The target is CowN from Trichlorobacter lovleyi, a protein that sustains nitrogen fixation. Its site is a mostly helical surface with an adjoining loop, where aromatic side chains lie among charged ones.

Target sequence: MSKPDRYVSFVGIDGDSNARKLVALLRRHIDDPARTNRFWELFKDKLEKINKPDETSGFSQDELYLVHAYINNIRELFETYDDQPALALLDRIEAESC

Starting minibinder, 92 residues: SSEYRKLLSKFKAPSPKDMAKQAVREAGTIAGGIELLKNNIGVTKKMKEYVKENKEEIGELEAQLTVLFLENLVDAYEVVIEMLEEELAAAQ

In silico complex, binder last:
């Protein structure tokens, strides 16, 4: 067990330092009972499954995938609470995917 | 990783609020919207099976990301159905 396993780990971690920071900023809002809802609680459940292979696809979600999949919901949340640093980071993450 | 990031742009879900509003608007009633979303789950699951069966044509990475997206979409539909069922019960 050698370099291929470490390479796969690095894809999920190294490519996502901004995504990990973004999720931390998001958690400040959705961990607050007054700001969360049923959708954000589902999102947290998905965060707990990070890097675990999905039973049907054989592929795991990572933080970057989840941020992109729900980017419009995340943007709306940050706009609702006027979180400008988080919005700036979100824009950077979106731009890095083009 | 560059290919992975470019593929991610294809997998954006609509918001649960937009899903609910569009479903009710199209169906004309809350109950109709719930049935429409239940039908969408069925279609989505069939599409997932199609993608799994055709990964060689689609490409292994893209197929895997697509299956994961479709699973997340089913989860979102289920949340929206629960929200609408609560709204319907409150209206009665």
């Amino acid at each position: 067990m050698s370099k291929p396993d470490r390479y796969v780990s690095f894809v999920g971690i190294d490519g996502d330092s901004n995504a990990r920071k973004l999720v931390a900023l998001l958690r400040r809002h959705i961990d607050d009972p007054a700001r969360t809802n049923r959708f954000w609680e589902l999102f947290k459940d998905k965060l707990e499954k990070i890097n675990k292979p999905d039973e049907t696809s054989g592929f795991s979600q990572d933080e970057l995938y989840l941020v992109h999949a729900y980017i419009n919901n995340i943007r709306e949340l940050f706009e609702t609470y006027d979180d400008q640093p988080a919005l700036a980071l979100l824009d950077r993450i979106e731009a890095e995917s083009c | 990783s560059s290919e992975y990031r470019k593929l991610l742009s294809k997998f954006k879900a609509p918001s649960p609020k937009d899903m609910a509003k569009q479903a009710v608007r199209e169906a004309g009633t809350i109950a109709g919207g719930i049935e429409l979303l239940k039908n969408n789950i069925g279609v989505t699951k069939k599409m997932k099976e199609y993608v799994k069966e055709n990964k060689e044509e689609i490409g292994e990475l893209e197929a895997q990301l697509t299956v994961l997206f479709l699973e997340n979409l089913v989860d979102a539909y289920e949340v929206v159905i629960e929200m609408l069922e609560e709204e319907l019960a409150a209206a009665q």

All structures and outcomes here come from computation, not experiment. Each variant edits the reference, the best binder so far. Edited residues are always the binder's, and their contact partners are the target's.

## Variant 1

Problem: Lys6 in helix 1 grazes target Ser97, while Glu56 in helix 3 has no steady partner. What does Lys6Arg + Glu56Lys do to the predicted strength of the complex?

Solution: Nothing notable, so the reference stays. Arg6 still only brushes Ser97 and Lys56 finds no partner, suggesting both positions are peripheral.

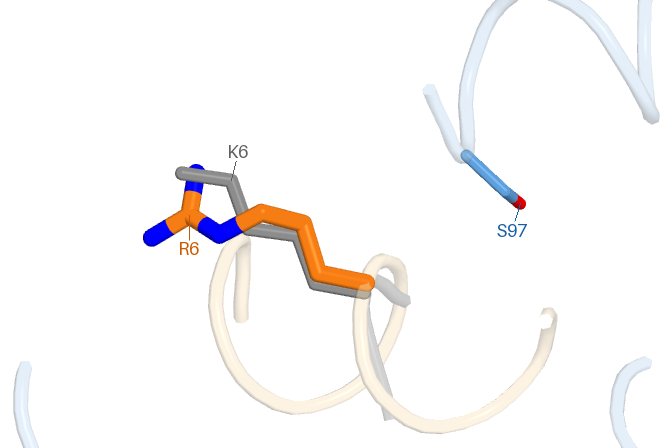
Lys6Arg near target Ser97, with the old side chain gray, the new one orange and the target blue. These views use one predicted model apiece and draw its polar contacts as dashes; a bond that most other predictions lack is treated as absent in the text.

## Variant 2

Problem: Tyr4 in helix 1 hydrogen-bonds to target Asp62, and Asn72 in helix 4 to Lys46. Glu49 in helix 3 lies off the interface. Assess whether Tyr4Arg + Glu49Lys + Asn72Asp damages predicted binding.

Solution: It doesn't; predicted binding is stable, and the reference stands. Arg4 and Asp72 form salt bridges with the same partners, but binder Arg5 loses its bridge to Glu96, so gains and losses may cancel.

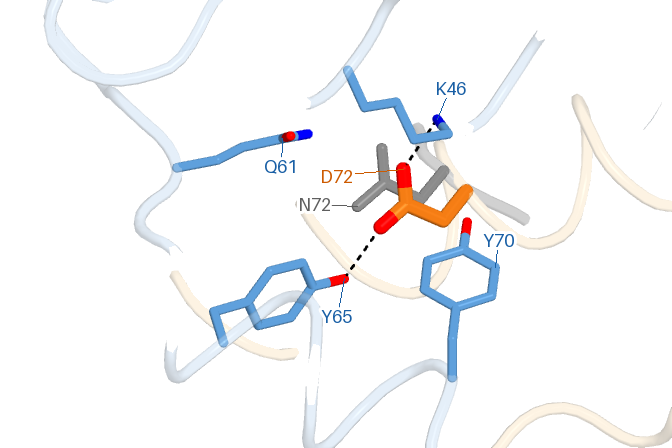
Asn72Asp with target Lys46, Gln61, Tyr65 and Tyr70.

## Variant 3

Problem: Arg5 in helix 1 pairs with target Glu96, loop residue Phe11 rests on Tyr65, and Glu71 in helix 4 hydrogen-bonds to Thr56. How does Arg5Trp + Phe11Val + Glu71His stack up against the reference?

Solution: Far behind it in predicted binding, and it is dropped. The binder cannot be placed reliably, so no contacts explain the result. Losing a salt bridge and aromatic packing together may contribute.

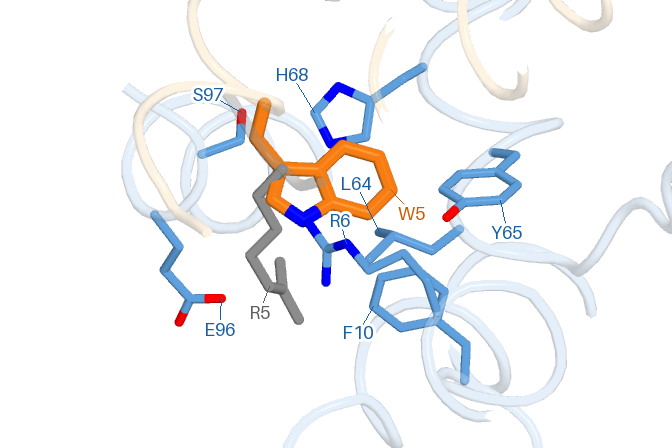
Arg5Trp with target Leu64, Glu96 and Ser97.

## Variant 4

Problem: In helix 4, Gln64 touches target Phe59, Leu68 lies against Phe59, Gln61 and Tyr65, and Met83 skims Arg38. Is Gln64His + Leu68Asp + Met83Trp predicted to be the better binder?

Solution: No, predicted comparable, and it is not kept. His64 reaches Val8 and Trp83 meets Phe39, perhaps offsetting the Phe59 contact that Asp68 gives up.

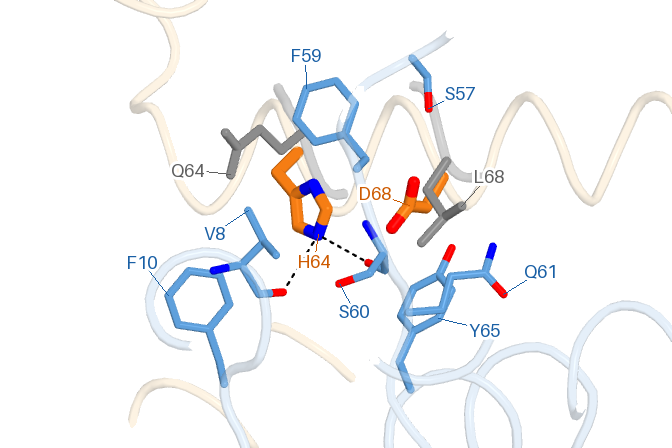
Leu68Asp + Gln64His with target Val8, Phe59, Gln61 and Tyr65.

## Variant 5

Problem: Along helix 4, Leu68 contacts target Phe59, Gln61 and Tyr65, Asn72 bonds to Lys46, and Ala76 grazes Leu42. Predict the outcome of Leu68Val + Asn72Gln + Ala76Asp on complex formation.

Solution: Complex formation is predicted to be strongly favoured, and this becomes the reference. Val68 retains the aromatic contacts, the longer Gln72 hydrogen-bonds to Gln61 and Tyr65, and Asp76 pairs with Lys46 and bonds to Tyr70. This polar network plausibly helps, though no edit is isolated.

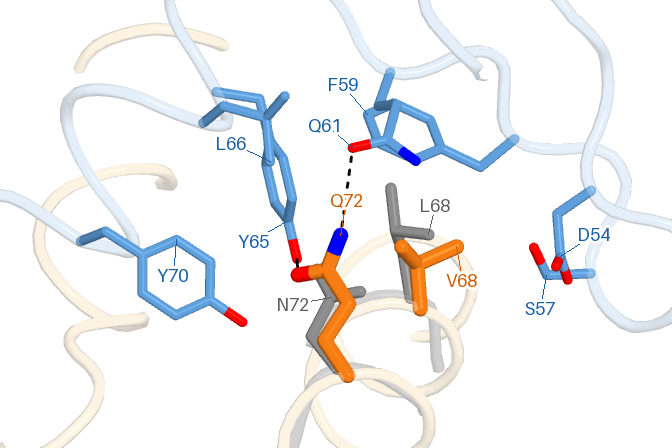
Leu68Val + Asn72Gln with target Phe59, Gln61, Tyr65 and Tyr70.

## Variant 6

Problem: Ser9 in helix 1 lacks a steady partner, while Val68 sits against target Asp54, Phe59 and Tyr65. What does Ser9Leu + Val68Met do to the predicted strength of the complex?

Solution: It is predicted to weaken it, so the reference stays. Leu9 reaches Ser97 and Cys98, and Met68 adds Gln61, but binder contacts with Phe39, Thr56 and Ser57 are lost. The added bulk may shift the binder.

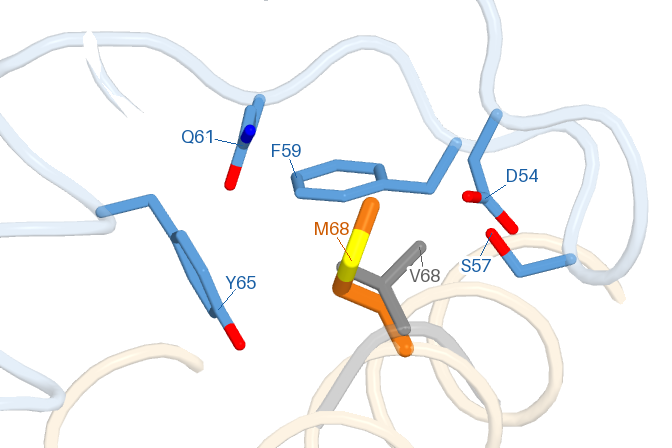
Val68Met with target Asp54, Phe59, Gln61 and Tyr65.

## Variant 7

Problem: Glu71 hydrogen-bonds to target Thr56 near the like-charged Asp54, and Gln72 bonds to Gln61 and Tyr65. Assess whether Glu71Thr + Gln72Val damages predicted binding.

Solution: It does; predicted binding suffers greatly, and both edits are discarded. No dependable arrangement emerges to inspect. Short, nonpolar valine cannot replace glutamine's hydrogen bonds, a possible cause, though Thr71 may share the blame.

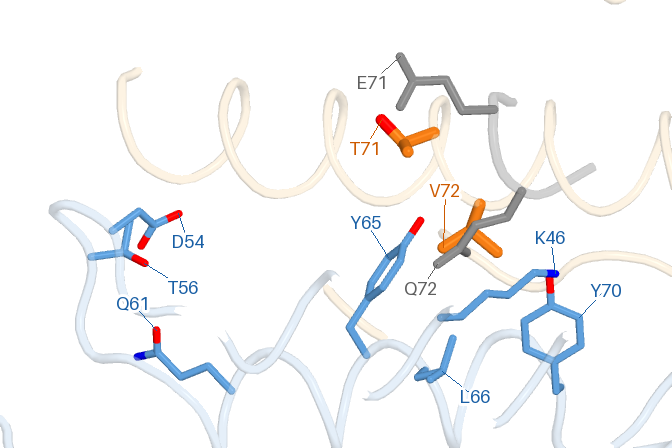
Gln72Val + Glu71Thr with target Asp54, Thr56, Gln61 and Tyr65.

## Variant 8

Problem: Loop residue Ala13 touches target Tyr70 and shares a backbone hydrogen bond with Ala69. Val68 meets Asp54, Phe59 and Tyr65. How does Ala13Phe + Val68Met stack up against the reference?

Solution: Behind it in predicted binding, so neither edit stays. Phe13 keeps the backbone bond, Met68 trades Asp54 for Gln61, and binder Tyr4 loses its bond to Asp62. Either larger side chain might unsettle this particular fit.

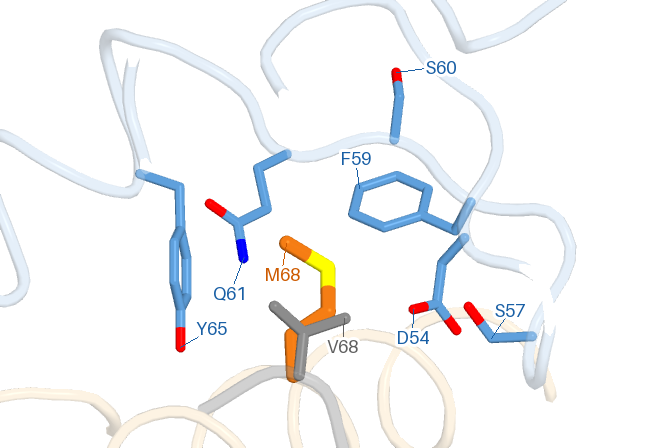
Val68Met with target Asp54, Phe59, Gln61 and Tyr65.

## Variant 9

Problem: Val68 still meets target Asp54, Phe59 and Tyr65, while Gln72 leans on Lys46 and bonds to Gln61 and Tyr65. Is Val68Met + Gln72Trp predicted to be the better binder?

Solution: Yes, predicted far better, and it becomes the reference. Trp72 spreads across Lys46, Tyr65, Leu66, Ala69 and Tyr70, while Met68 contacts Asp62 and Tyr65. The broad indole ring probably more than repays the lost hydrogen bonds, although the edits arrive together.

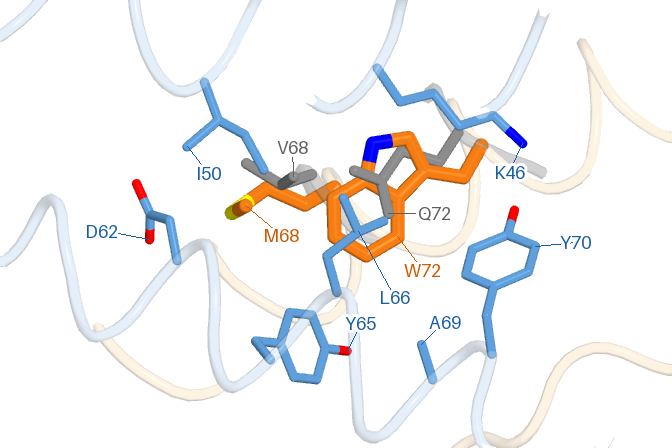
Gln72Trp + Val68Met with target Lys46, Asp62, Tyr65, Leu66 and Tyr70.

## Variant 10

Problem: Leu8 in helix 1 nestles among target Leu64, Tyr65, His68 and Ser97. Loop residue Ser15 brushes Asn73 and Glu76, and Pro16 in helix 2 touches Phe39. Predict the outcome of Leu8Val + Ser15Glu + Pro16Trp on complex formation.

Solution: It is predicted to be essentially unaffected, and the reference holds. Val8 keeps only Tyr65 and His68. Glu15 against target Asn72 and Glu76, and Trp16 against Asn37 and Phe39, may compensate.

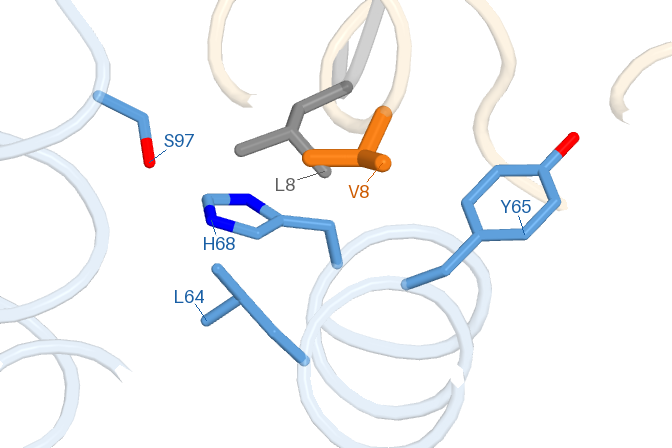
Leu8Val with target Leu64, Tyr65, His68 and Ser97.

## Variant 11

Problem: Arg5 bonds to the backbone of target Glu96, and Asp75 in helix 4 touches Leu42. What does Arg5Lys + Asp75Trp do to the predicted strength of the complex?

Solution: Nothing notable, and neither edit is kept. Lys5 preserves the bond and adds Tyr7, while Trp75 extends to Asp45, Lys46 and Lys49. Covering charged, water-loving residues may bring little benefit.

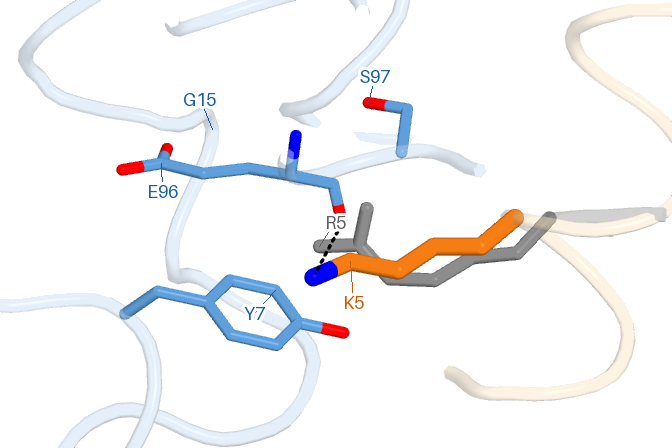
Arg5Lys with target Tyr7, Glu96 and Ser97.

## Variant 12

Problem: Lys55 in helix 3 has no lasting contact, and Met68 touches target Asp62 and Tyr65. Assess whether Lys55Arg + Met68Val damages predicted binding.

Solution: It doesn't; predicted binding is stable, and the reference remains. Arg55 stays unengaged, and Val68 meets Phe59, Gln61 and Tyr65. Methionine seems dispensable, pointing to binder Trp72 as the main source of variant 9's gain.

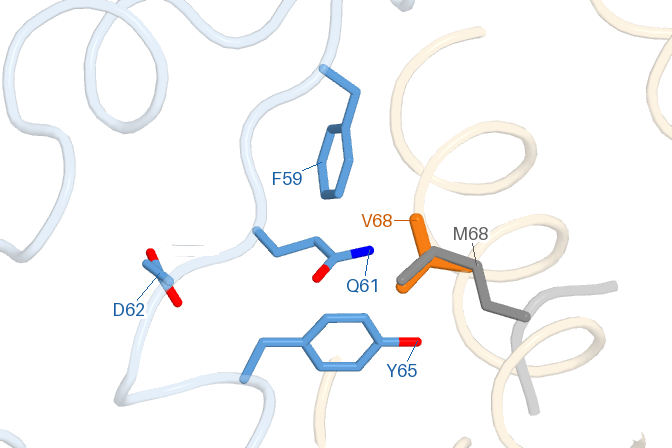
Met68Val with target Phe59, Gln61, Asp62 and Tyr65.

## Variant 13

Problem: In helix 1, Leu7 grazes target Tyr65, and Leu8 contacts Leu64, Tyr65, His68 and Ser97. Glu82 in helix 4 pairs with Arg38. How does Leu7Ile + Leu8His + Glu82Gln stack up against the reference?

Solution: Roughly level in predicted binding, so it is not adopted. Ile7 remains marginal, His8 loses only Ser97, and Gln82 hydrogen-bonds to Arg38, apparently an adequate substitute for the salt bridge.

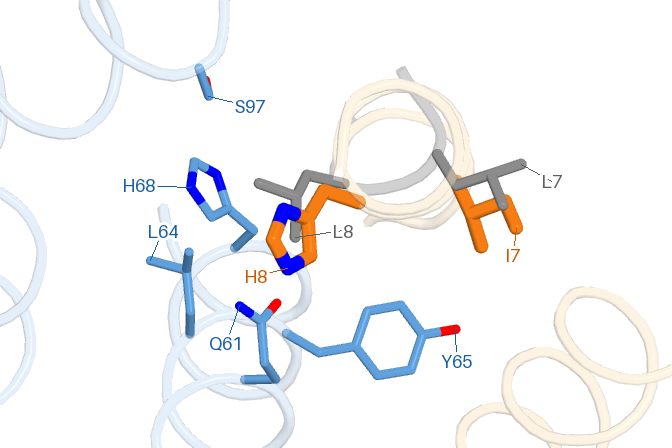
Leu8His + Leu7Ile with target Leu64, Tyr65, His68 and Ser97.

## Variant 14

Problem: In helix 4, Leu65 touches target Tyr65, Met68 meets Asp62 and Tyr65, and Trp72 covers the patch around Leu66 and Tyr70. Is Leu65Ile + Met68Val + Trp72Gln predicted to be the better binder?

Solution: Yes, predicted better, and it becomes the reference. Ile65 and Val68 both contact Phe59 and Tyr65, and Gln72 regains its bonds to Gln61 and Tyr65. Only Leu65Ile separates this design from the already surpassed variant 5, suggesting that isoleucine's branching suits these aromatic rings in this setting.

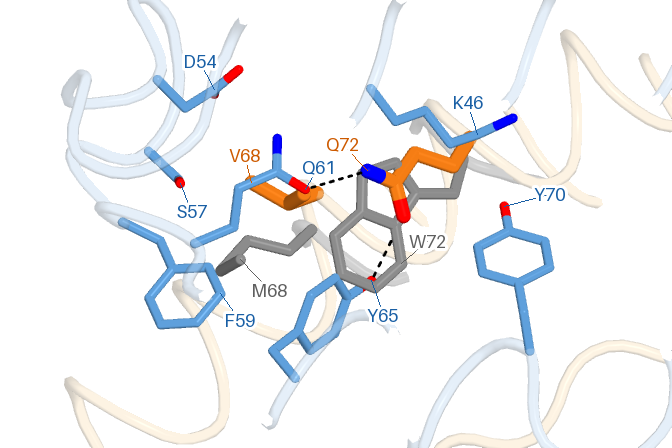
Trp72Gln + Met68Val with target Lys46, Phe59, Gln61 and Tyr65.

## Variant 15

Problem: Pro16 rests on target Phe39, Lys48 in helix 3 lacks a partner, and Glu71 bonds to Thr56 near Asp54. Predict the outcome of Pro16Ile + Lys48Ile + Glu71Lys on complex formation.

Solution: Complex formation is predicted to be slightly favoured, and the edits are kept. Lys71 forms a salt bridge with Asp54, Ile16 adds a backbone bond to Asn73, and Ile48 stays clear. Relieving charge repulsion may help, tempered by lost salt bridges to target Lys46 and Glu76.

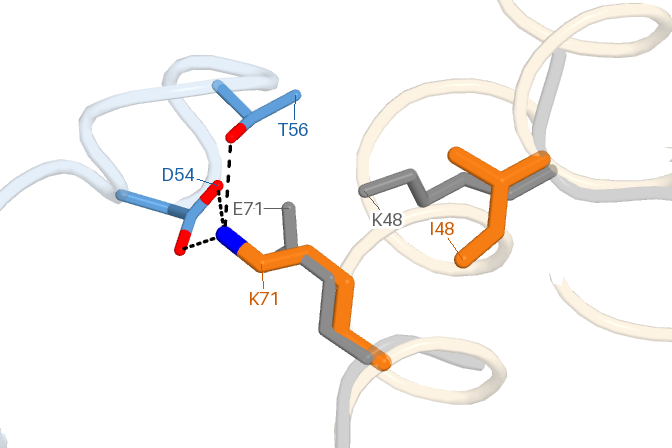
Glu71Lys + Lys48Ile, with target Asp54 and Thr56 drawn.

## What the target wants

Variant 15 is the overall best, predicted to bind far better than the start, with a confidently modelled interface. It carries Pro16Ile + Lys48Ile + Leu65Ile + Leu68Val + Glu71Lys + Asn72Gln + Ala76Asp.

Final sequence: SSEYRKLLSKFKAPSIKDMAKQAVREAGTIAGGIELLKNNIGVTKKMIEYVKENKEEIGELEAQITVVFLKQLVDDYEVVIEMLEEELAAAQ

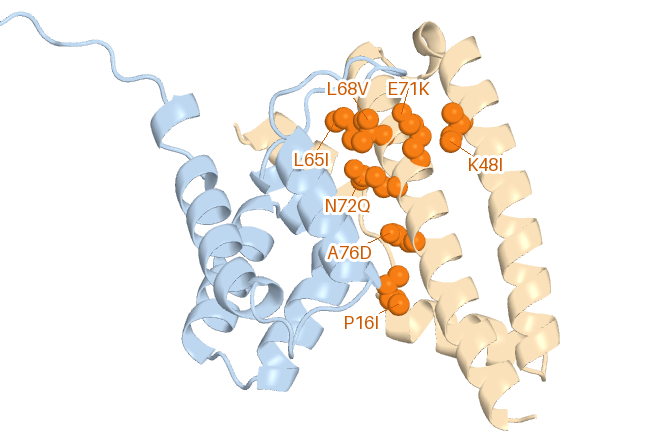
The final complex, with the target pale blue, the binder pale orange and changed side chains as orange spheres.

The predictions favour an interface centred on binder helix 4: branched, nonpolar Ile65 and Val68 against target Phe59 and Tyr65, with Asp76 bonding to Tyr70. Binder position 72 appears to need reach, through either glutamine's hydrogen bonds or tryptophan's broad face. A positive charge at binder position 71 complements target Asp54, though the evidence is slight and shared with other edits.

Binder Tyr4, Arg5, Leu8 and the Ala13 backbone extend the interface, and positions 4, 5 and 8 accept some replacements that keep their main partners. Extra contacts alone often bring no predicted gain. The combinations to avoid are those that shorten binder positions 71 and 72 together, strip Arg5's charge and Phe11's ring while altering position 71, or add bulk at position 9 or 13 alongside Met68.